# Designing a minibinder against a predicted Mycoplasmatota excinuclease

The target is a predicted excinuclease from Mycoplasmatota, or possibly one domain of it.

Target sequence: MKVFDEDGFLDLRHEMNFSKKDIFKGVYIIWNKTKNLYYVGQSKNVNKRIFRDHFNNNDVKNIIFAKDWWNGDDFYYKTIECETKDELDSLEKELIEKYNSFVSGYNKTGGNV

Starting binder: QSEDELTEEEYRAELRPKLRNSMIKHRDYFKEHASPEELAKILAGVKKYFPFVYDDIKEILSQ

The two are predicted to dock like this:
Amino acid sequence: MKVFDEDGFLDLRHEMNFSKKDIFKGVYIIWNKTKNLYYVGQSKNVNKRIFRDHFNNNDVKNIIFAKDWWNGDDFYYKTIECETKDELDSLEKELIEKYNSFVSGYNKTGGNV
Amino acid sequence: QSEDELTEEEYRAELRPKLRNSMIKHRDYFKEHASPEELAKILAGVKKYFPFVYDDIKEILSQ
Repeated sequence: MKVFDEDGFLDLRHEMNFSKKDIFKGVYIIWNKTKNLYYVGQSKNVNKRIFRDHFNNNDVKNIIFAKDWWNGDDFYYKTIECETKDELDSLEKELIEKYNSFVSGYNKTGGNV
Repeated sequence: QSEDELTEEEYRAELRPKLRNSMIKHRDYFKEHASPEELAKILAGVKKYFPFVYDDIKEILSQ
């Protein structure tokens, strides 16, 4: 049974118990509720990105939340399906600003590149 | 693209080494900074959500 909070976020650890088979392009948000810190990203396959790619050795270094995650902080996630690259870029930028995920979050590559 | 549609068993097999490597990378941090209570909470969470790596993570944290 999926668990939602008020904004449609799902419990990340609970959902990590299941192989995600739906393939879609979109923007995703990872939320550390304990610290109120966010990560925003985009992918042509958001479920693979969230549940498989971010755990690659190189991505573990880029996802600075690994310490918080192992420490047991309450992590949630949400995905938003998009159709075009312009939609992905616009929504990602909007959500990075909305959640302040670059300055007060986990986004390292947002505006610094 | 069928390789992106993993069974539960295939998914766990892919995830296991990734979780091991992540804890190995952060082991020294947790051994230096985590209280015994915090370490117990880490292991309890692993046992609850990822039992297939529990023995691995417990051994890594004991080293």

All the structures and binding effects that follow come from computation, and none has been measured.

## The first helix and the target's loops

We begin with Lys25→Glu in the binder's first helix, and its predicted effect on binding is essentially null. Lys25 hydrogen-bonds to the backbone of target Asn57, while glutamate finds no steady partner, so that bond seems dispensable. The starting design remains our template, the best design so far.

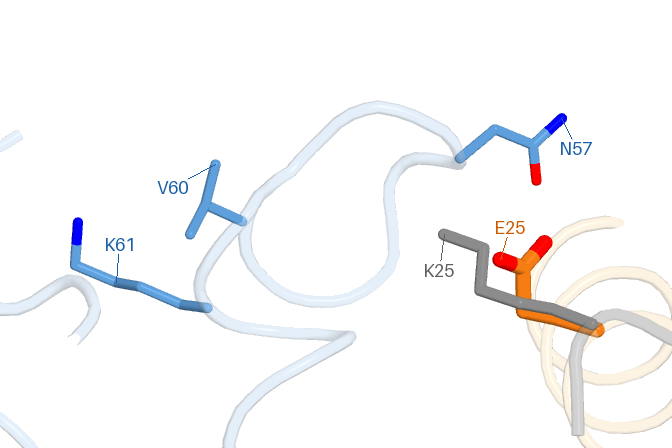
Lys25→Glu beside target Asn57, Val60 and Lys61, with the old side chain gray, the new one orange and target residues blue. Dashes in these pictures mark polar contacts in a single prediction; some don't hold up in repeat predictions, and the text doesn't count them.

Once Ser22→Asn is made, the modelled interaction is badly undermined. Ser22 rests against target Trp70 and hydrogen-bonds to it. Asparagine can form hydrogen bonds too, but this variant cannot be placed reliably on the target, so we cannot see what it does in these surroundings.

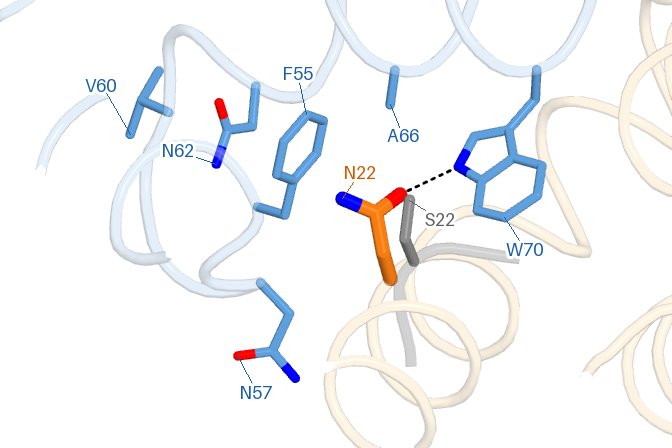
Ser22→Asn with target Phe55, Asn57, Val60, Asn62, Ala66 and Trp70.

The Tyr11→Phe variant is predicted to bind far less avidly than the template. Tyr11, in the first helix, lies against target Met16, Phe18, Ser19 and Arg52 and hydrogen-bonds to the Met16 backbone. Removing its hydroxyl leaves the binding mode uncertain, perhaps because this template depends on that bond.

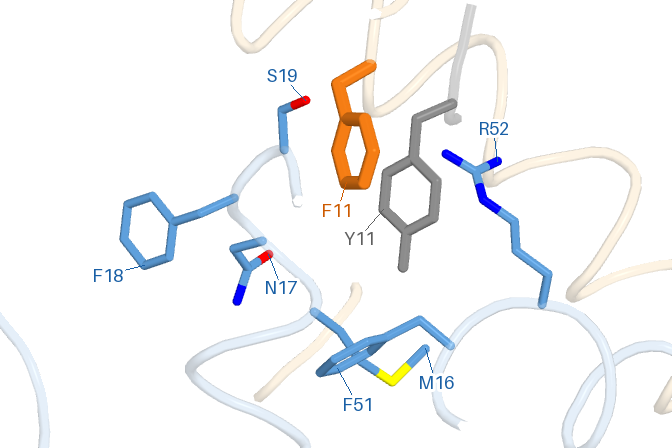
Tyr11→Phe with target Met16, Asn17, Phe18, Ser19, Phe51 and Arg52.

For Glu3→Tyr/Glu8→Arg/Tyr11→Asp/Ser22→His, the computed effect is strongly unfavorable, and no dependable complex emerges. Glu3 only grazes target Arg52, but Glu8 forms a salt bridge with target Lys21, which arginine would tend to repel. The variant also removes the ring at binder position 11 and puts a bulkier residue beside target Trp70. Any of these could matter.

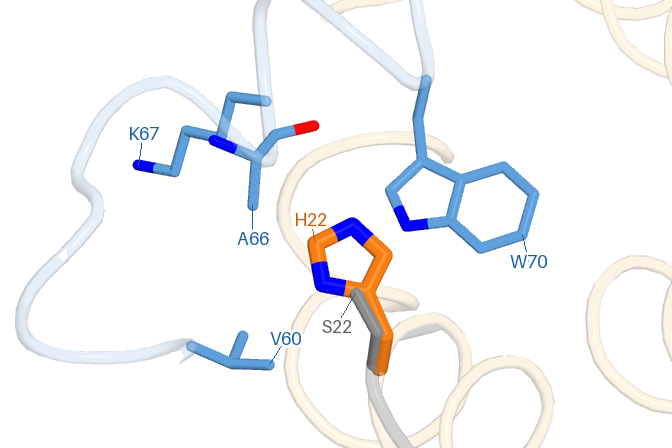
Ser22→His, laid onto the template's pose, with target Val60, Ala66, Lys67 and Trp70.

## Around the target's Phe55 and Trp70

With Lys18→Met/Ser22→Asn/Lys25→Phe/His26→Tyr, all in the first helix, the predicted interaction is strengthened. Lys18 touches target Phe55 and hydrogen-bonds to target Asn56 and the Arg52 backbone; methionine trades those bonds for packing against target Phe51, Arg52 and Phe55, a patch suited to a flexible, nonpolar chain. Asn22 keeps the bond to target Trp70 and adds one to the Phe55 backbone. Tyr26 meets target Ile63 and Ala66, where histidine meets Ala66 and Lys67, and Phe25 has no steady partner.

Meanwhile, binder Asp4 and Leu6 let go of target Arg52, and binder Leu15 reaches target Met16. No single mutation can take the credit, but notice that Asn22, so costly alone, is accommodated in this company. This variant becomes the template.

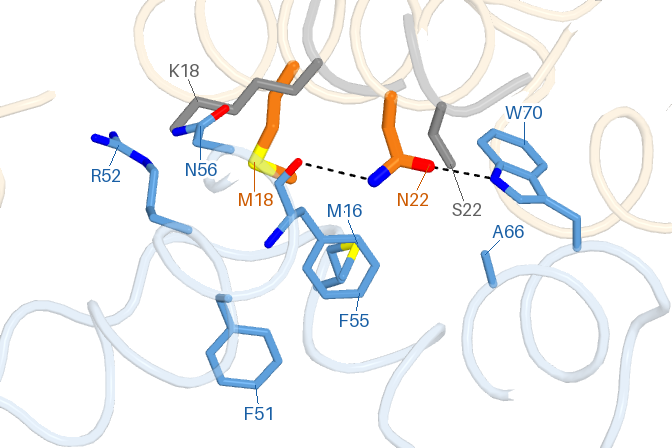
Lys18→Met and Ser22→Asn with target Met16, Phe51, Arg52, Phe55, Asn56, Ala66 and Trp70.

The Tyr26→Lys/Phe30→Met variant is expected to bind much less avidly than the template. Tyr26 covers target Ile63 and Ala66, and Phe30 lies against target Lys67 and Trp70. With both rings replaced by flexible chains, the model finds no convincing placement, which suggests that this surface prefers broad, rigid partners.

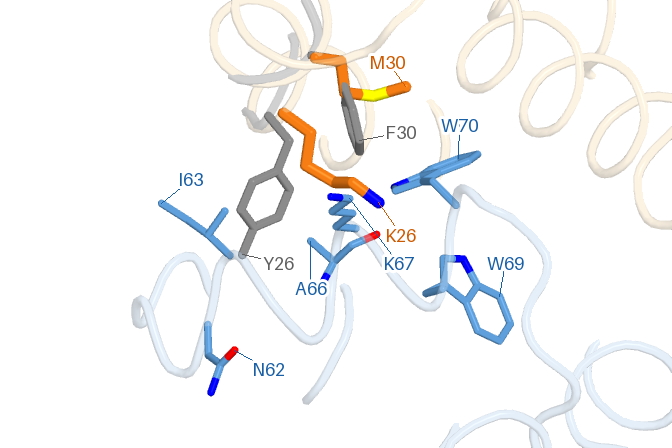
Tyr26→Lys and Phe30→Met, laid onto the template's pose, with target Asn62, Ile63, Ala66, Lys67, Trp69 and Trp70.

The predicted effect of Leu15→Asp is sharply unfavorable. Leu15 makes a nonpolar contact with target Met16. The variant's position is unresolved, but a short, charged side chain is plausibly a poor match for methionine, and aspartate is also a weak helix former.

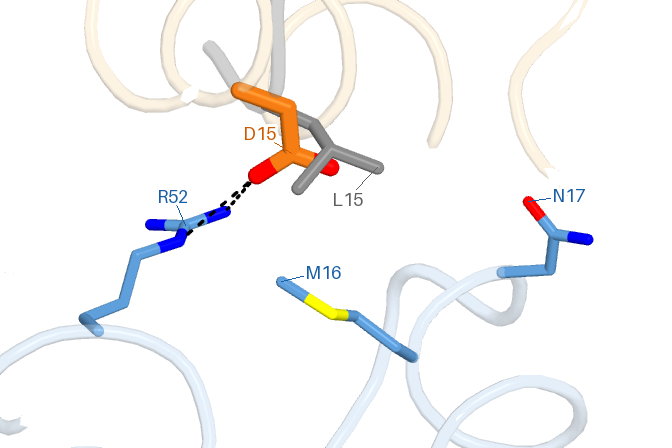
Leu15→Asp with target Met16, Asn17 and Arg52.

## The rim near the target's Lys67

Once Ala34→Ser is made, in the loop after the first helix, the computed interaction is strengthened. Alanine has no steady contact, and serine merely brushes target Lys67, which hardly explains the gain. Farther away, binder Leu19 gains contact with target Trp69, binder Asn22 hydrogen-bonds to target Asn58, and binder Phe25 meets target Asp59, although Asn22 loses its packing against target Trp70. The helix may be seated a little differently. We carry Ser34 forward.

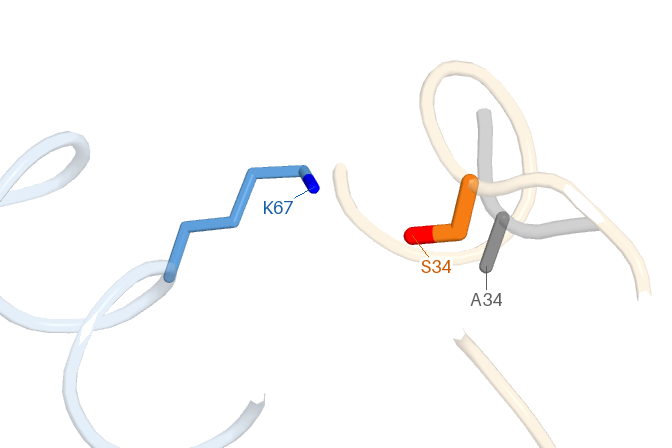
Ala34→Ser beside target Lys67.

The Glu14→Gln/Phe25→Ile/Phe30→Tyr/Glu38→Arg variant is predicted to bind far less avidly, and its placement is unreliable. In the template, Glu14 and Glu38 form salt bridges with target Arg52 and Lys67, respectively; the variant neutralizes one acid and reverses the other's charge. It also alters Phe25, which lies along target Asn58, Asp59 and Val60, and Phe30, against target Ala66, Lys67 and Trp70. We cannot separate these effects.

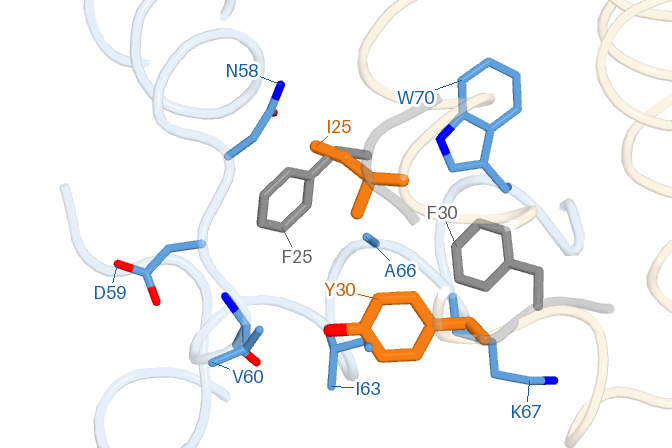
Phe25→Ile and Phe30→Tyr, laid onto the template's pose, with target Asn58, Asp59, Val60, Ile63, Ala66, Lys67 and Trp70.

For Tyr11→Phe/Lys41→Arg, the modelled effect is about neutral. Phe11 gives up the hydrogen bond to target Met16 but lies against that residue and target Asn17, Phe18 and Ser19. In the second helix, Arg41 hydrogen-bonds to the backbone of target Asn71, which lysine only skims. Either the changes offset each other, or this template can spare the hydroxyl. Neither mutation is kept.

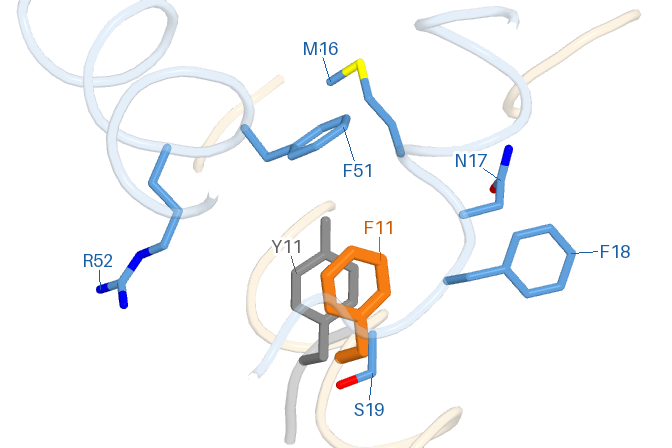
Tyr11→Phe with target Met16, Asn17, Phe18, Ser19, Phe51 and Arg52.

## From the target's Asp59 to Trp70

With Gln1→Met/Met23→Ser/Phe25→Ser/Tyr26→Met, the predicted interaction is severely undermined, leaving no trustworthy arrangement. Gln1 has no steady partner, but Met23 touches target Trp70, and Phe25 covers the target loop around Asp59. Tyr26 hydrogen-bonds to that aspartate's backbone and lies over target Asn62, Ile63 and Ala66. Losing so much packing surface is a likely cause.

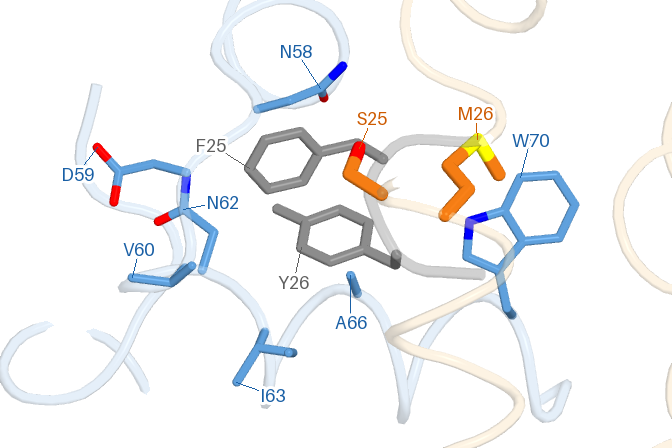
Tyr26→Met and Phe25→Ser, laid onto the template's pose, with target Asn58, Asp59, Val60, Asn62, Ile63, Ala66 and Trp70.

The Glu38→Asp/Ile57→Gln variant is expected to bind much less avidly than the template. Aspartate keeps the charge but loses the salt bridge to target Lys67, presumably for lack of reach. In the third helix, polar glutamine loses the contact isoleucine makes with target Trp70. The contacts that arrived with Ser34 disappear as well, so the damage seems to spread beyond the mutated sites.

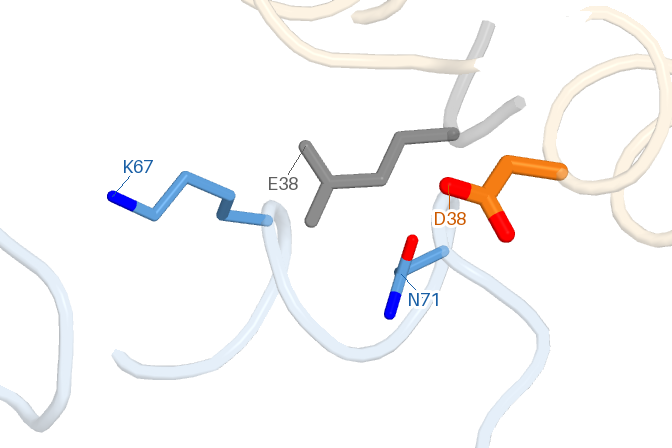
Glu38→Asp with target Lys67 and Asn71.

The computed effect of Met23→Phe/Lys41→Met is strongly unfavorable. Locally, little explains it: Phe23 still touches target Trp70, and Met41, like lysine, only grazes target Asn71. Elsewhere, binder His33 gains a backbone hydrogen bond with target Lys67, but binder Met18, Leu19 and Asn22 lose target Asn56, Trp69 and Asn58, respectively. The rigid ring may nudge the helix out of place.

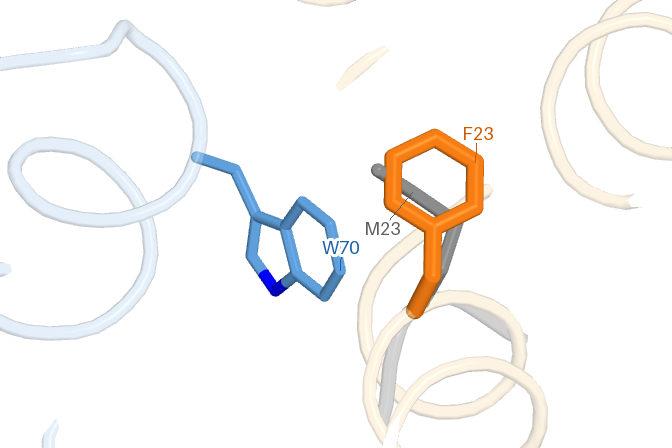
Met23→Phe beside target Trp70.

Once Tyr26→Leu is made, the modelled interaction is weakened. Leucine keeps target Ile63 and Ala66 and adds Lys67, but it loses target Asn62 and cannot hydrogen-bond to the Asp59 backbone. Binder Asn22 and Phe25 also lose their links to target Asn58 and Asp59. This single mutation suggests that tyrosine's reach and hydroxyl offer something beyond nonpolar bulk.

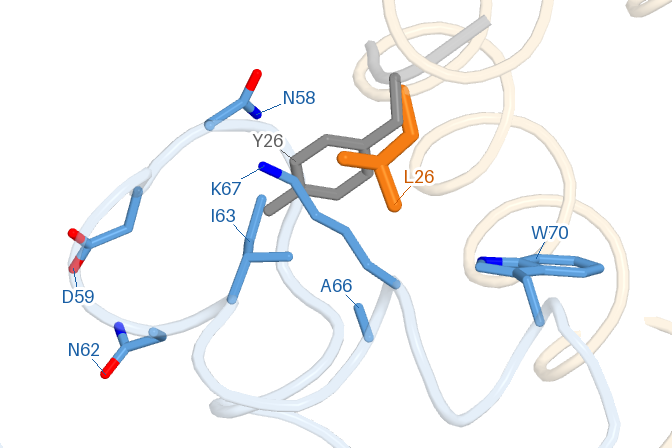
Tyr26→Leu with target Asn58, Asp59, Asn62, Ile63, Ala66, Lys67 and Trp70.

## Around the target's Met16

The Tyr11→Phe/Pro17→Thr variant is predicted to bind more avidly than the template. Phe11 stays against target Asn17, Phe18 and Ser19 without the bond to Met16, and neither residue at binder position 17 has a steady target contact. The contacts therefore do not explain the gain. Replacing proline restores a backbone hydrogen-bond donor and may steady the first helix, but that mutation is never tested alone. Both go into the template.

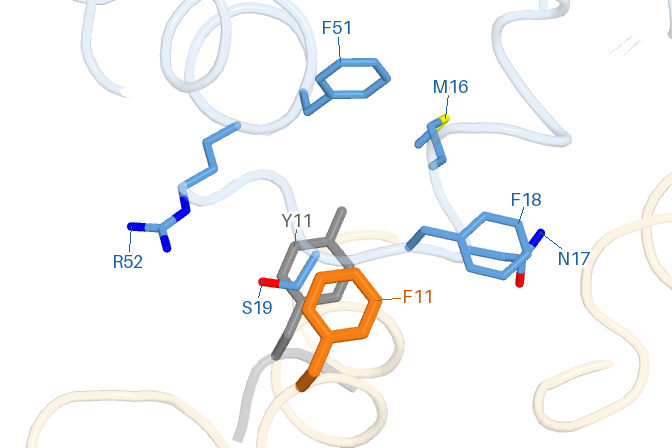
Tyr11→Phe with target Met16, Asn17, Phe18, Ser19, Phe51 and Arg52.

For Leu15→Lys/Glu38→Pro, the predicted effect is heavily unfavorable, with no credible placement. Lysine puts a charge where leucine meets target Met16, as aspartate did. Proline removes the acid that pairs with target Lys67 and may distort the second helix. Either could be responsible.

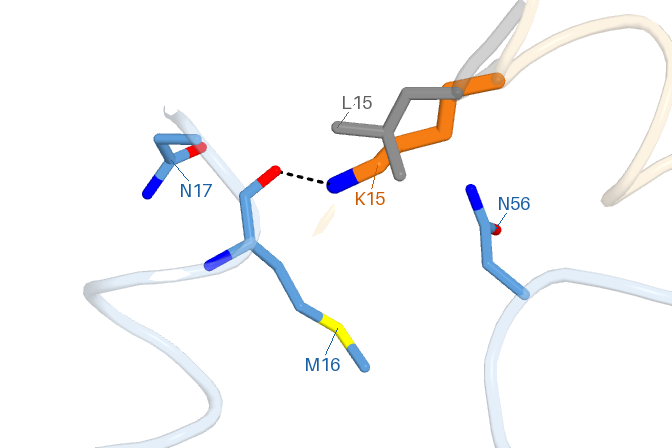
Leu15→Lys with target Met16, Asn17 and Asn56.

## The whole interface

The best design carries Tyr11→Phe/Pro17→Thr/Lys18→Met/Ser22→Asn/Lys25→Phe/His26→Tyr/Ala34→Ser. It is predicted to bind far better than the starting design, with a confidently modelled interface.

Final binder: QSEDELTEEEFRAELRTMLRNNMIFYRDYFKEHSSPEELAKILAGVKKYFPFVYDDIKEILSQ

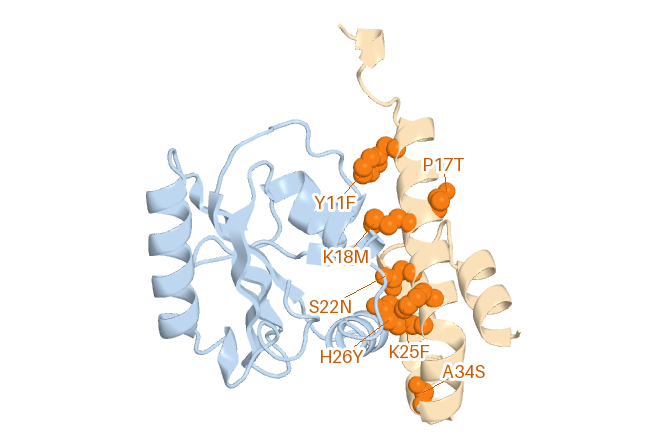
The final complex, with the target pale blue, the binder pale orange and side chains that differ from the start as orange spheres.

So what does this target want? The predictions favor nonpolar side chains around its Trp69 and Trp70, supplied by binder Leu19, Met23, Phe30, Ile42, Val46, Phe50 and Ile57. They also favor Leu15 against target Met16, Met18 against target Phe51 and Phe55, and an aromatic ring at binder position 11, whose hydroxyl is dispensable only in some backgrounds.

Along the target loop around Asn58 and Asp59, the favored combination is binder Asn22 for hydrogen bonding, Phe25 for packing and Tyr26 for both. Binder Glu14 and Glu38 add salt bridges to target Arg52 and Lys67. Away from the main contacts, the models favor Ser34 and, alongside Phe11, Thr17.

The predictions argue against a charge at binder position 15, against replacing Tyr26, and against introducing Asn22 alone into the starting design. Variants that disturb the salt bridges or the residues around target Trp70 also fare poorly, though most of that evidence comes from combined mutations.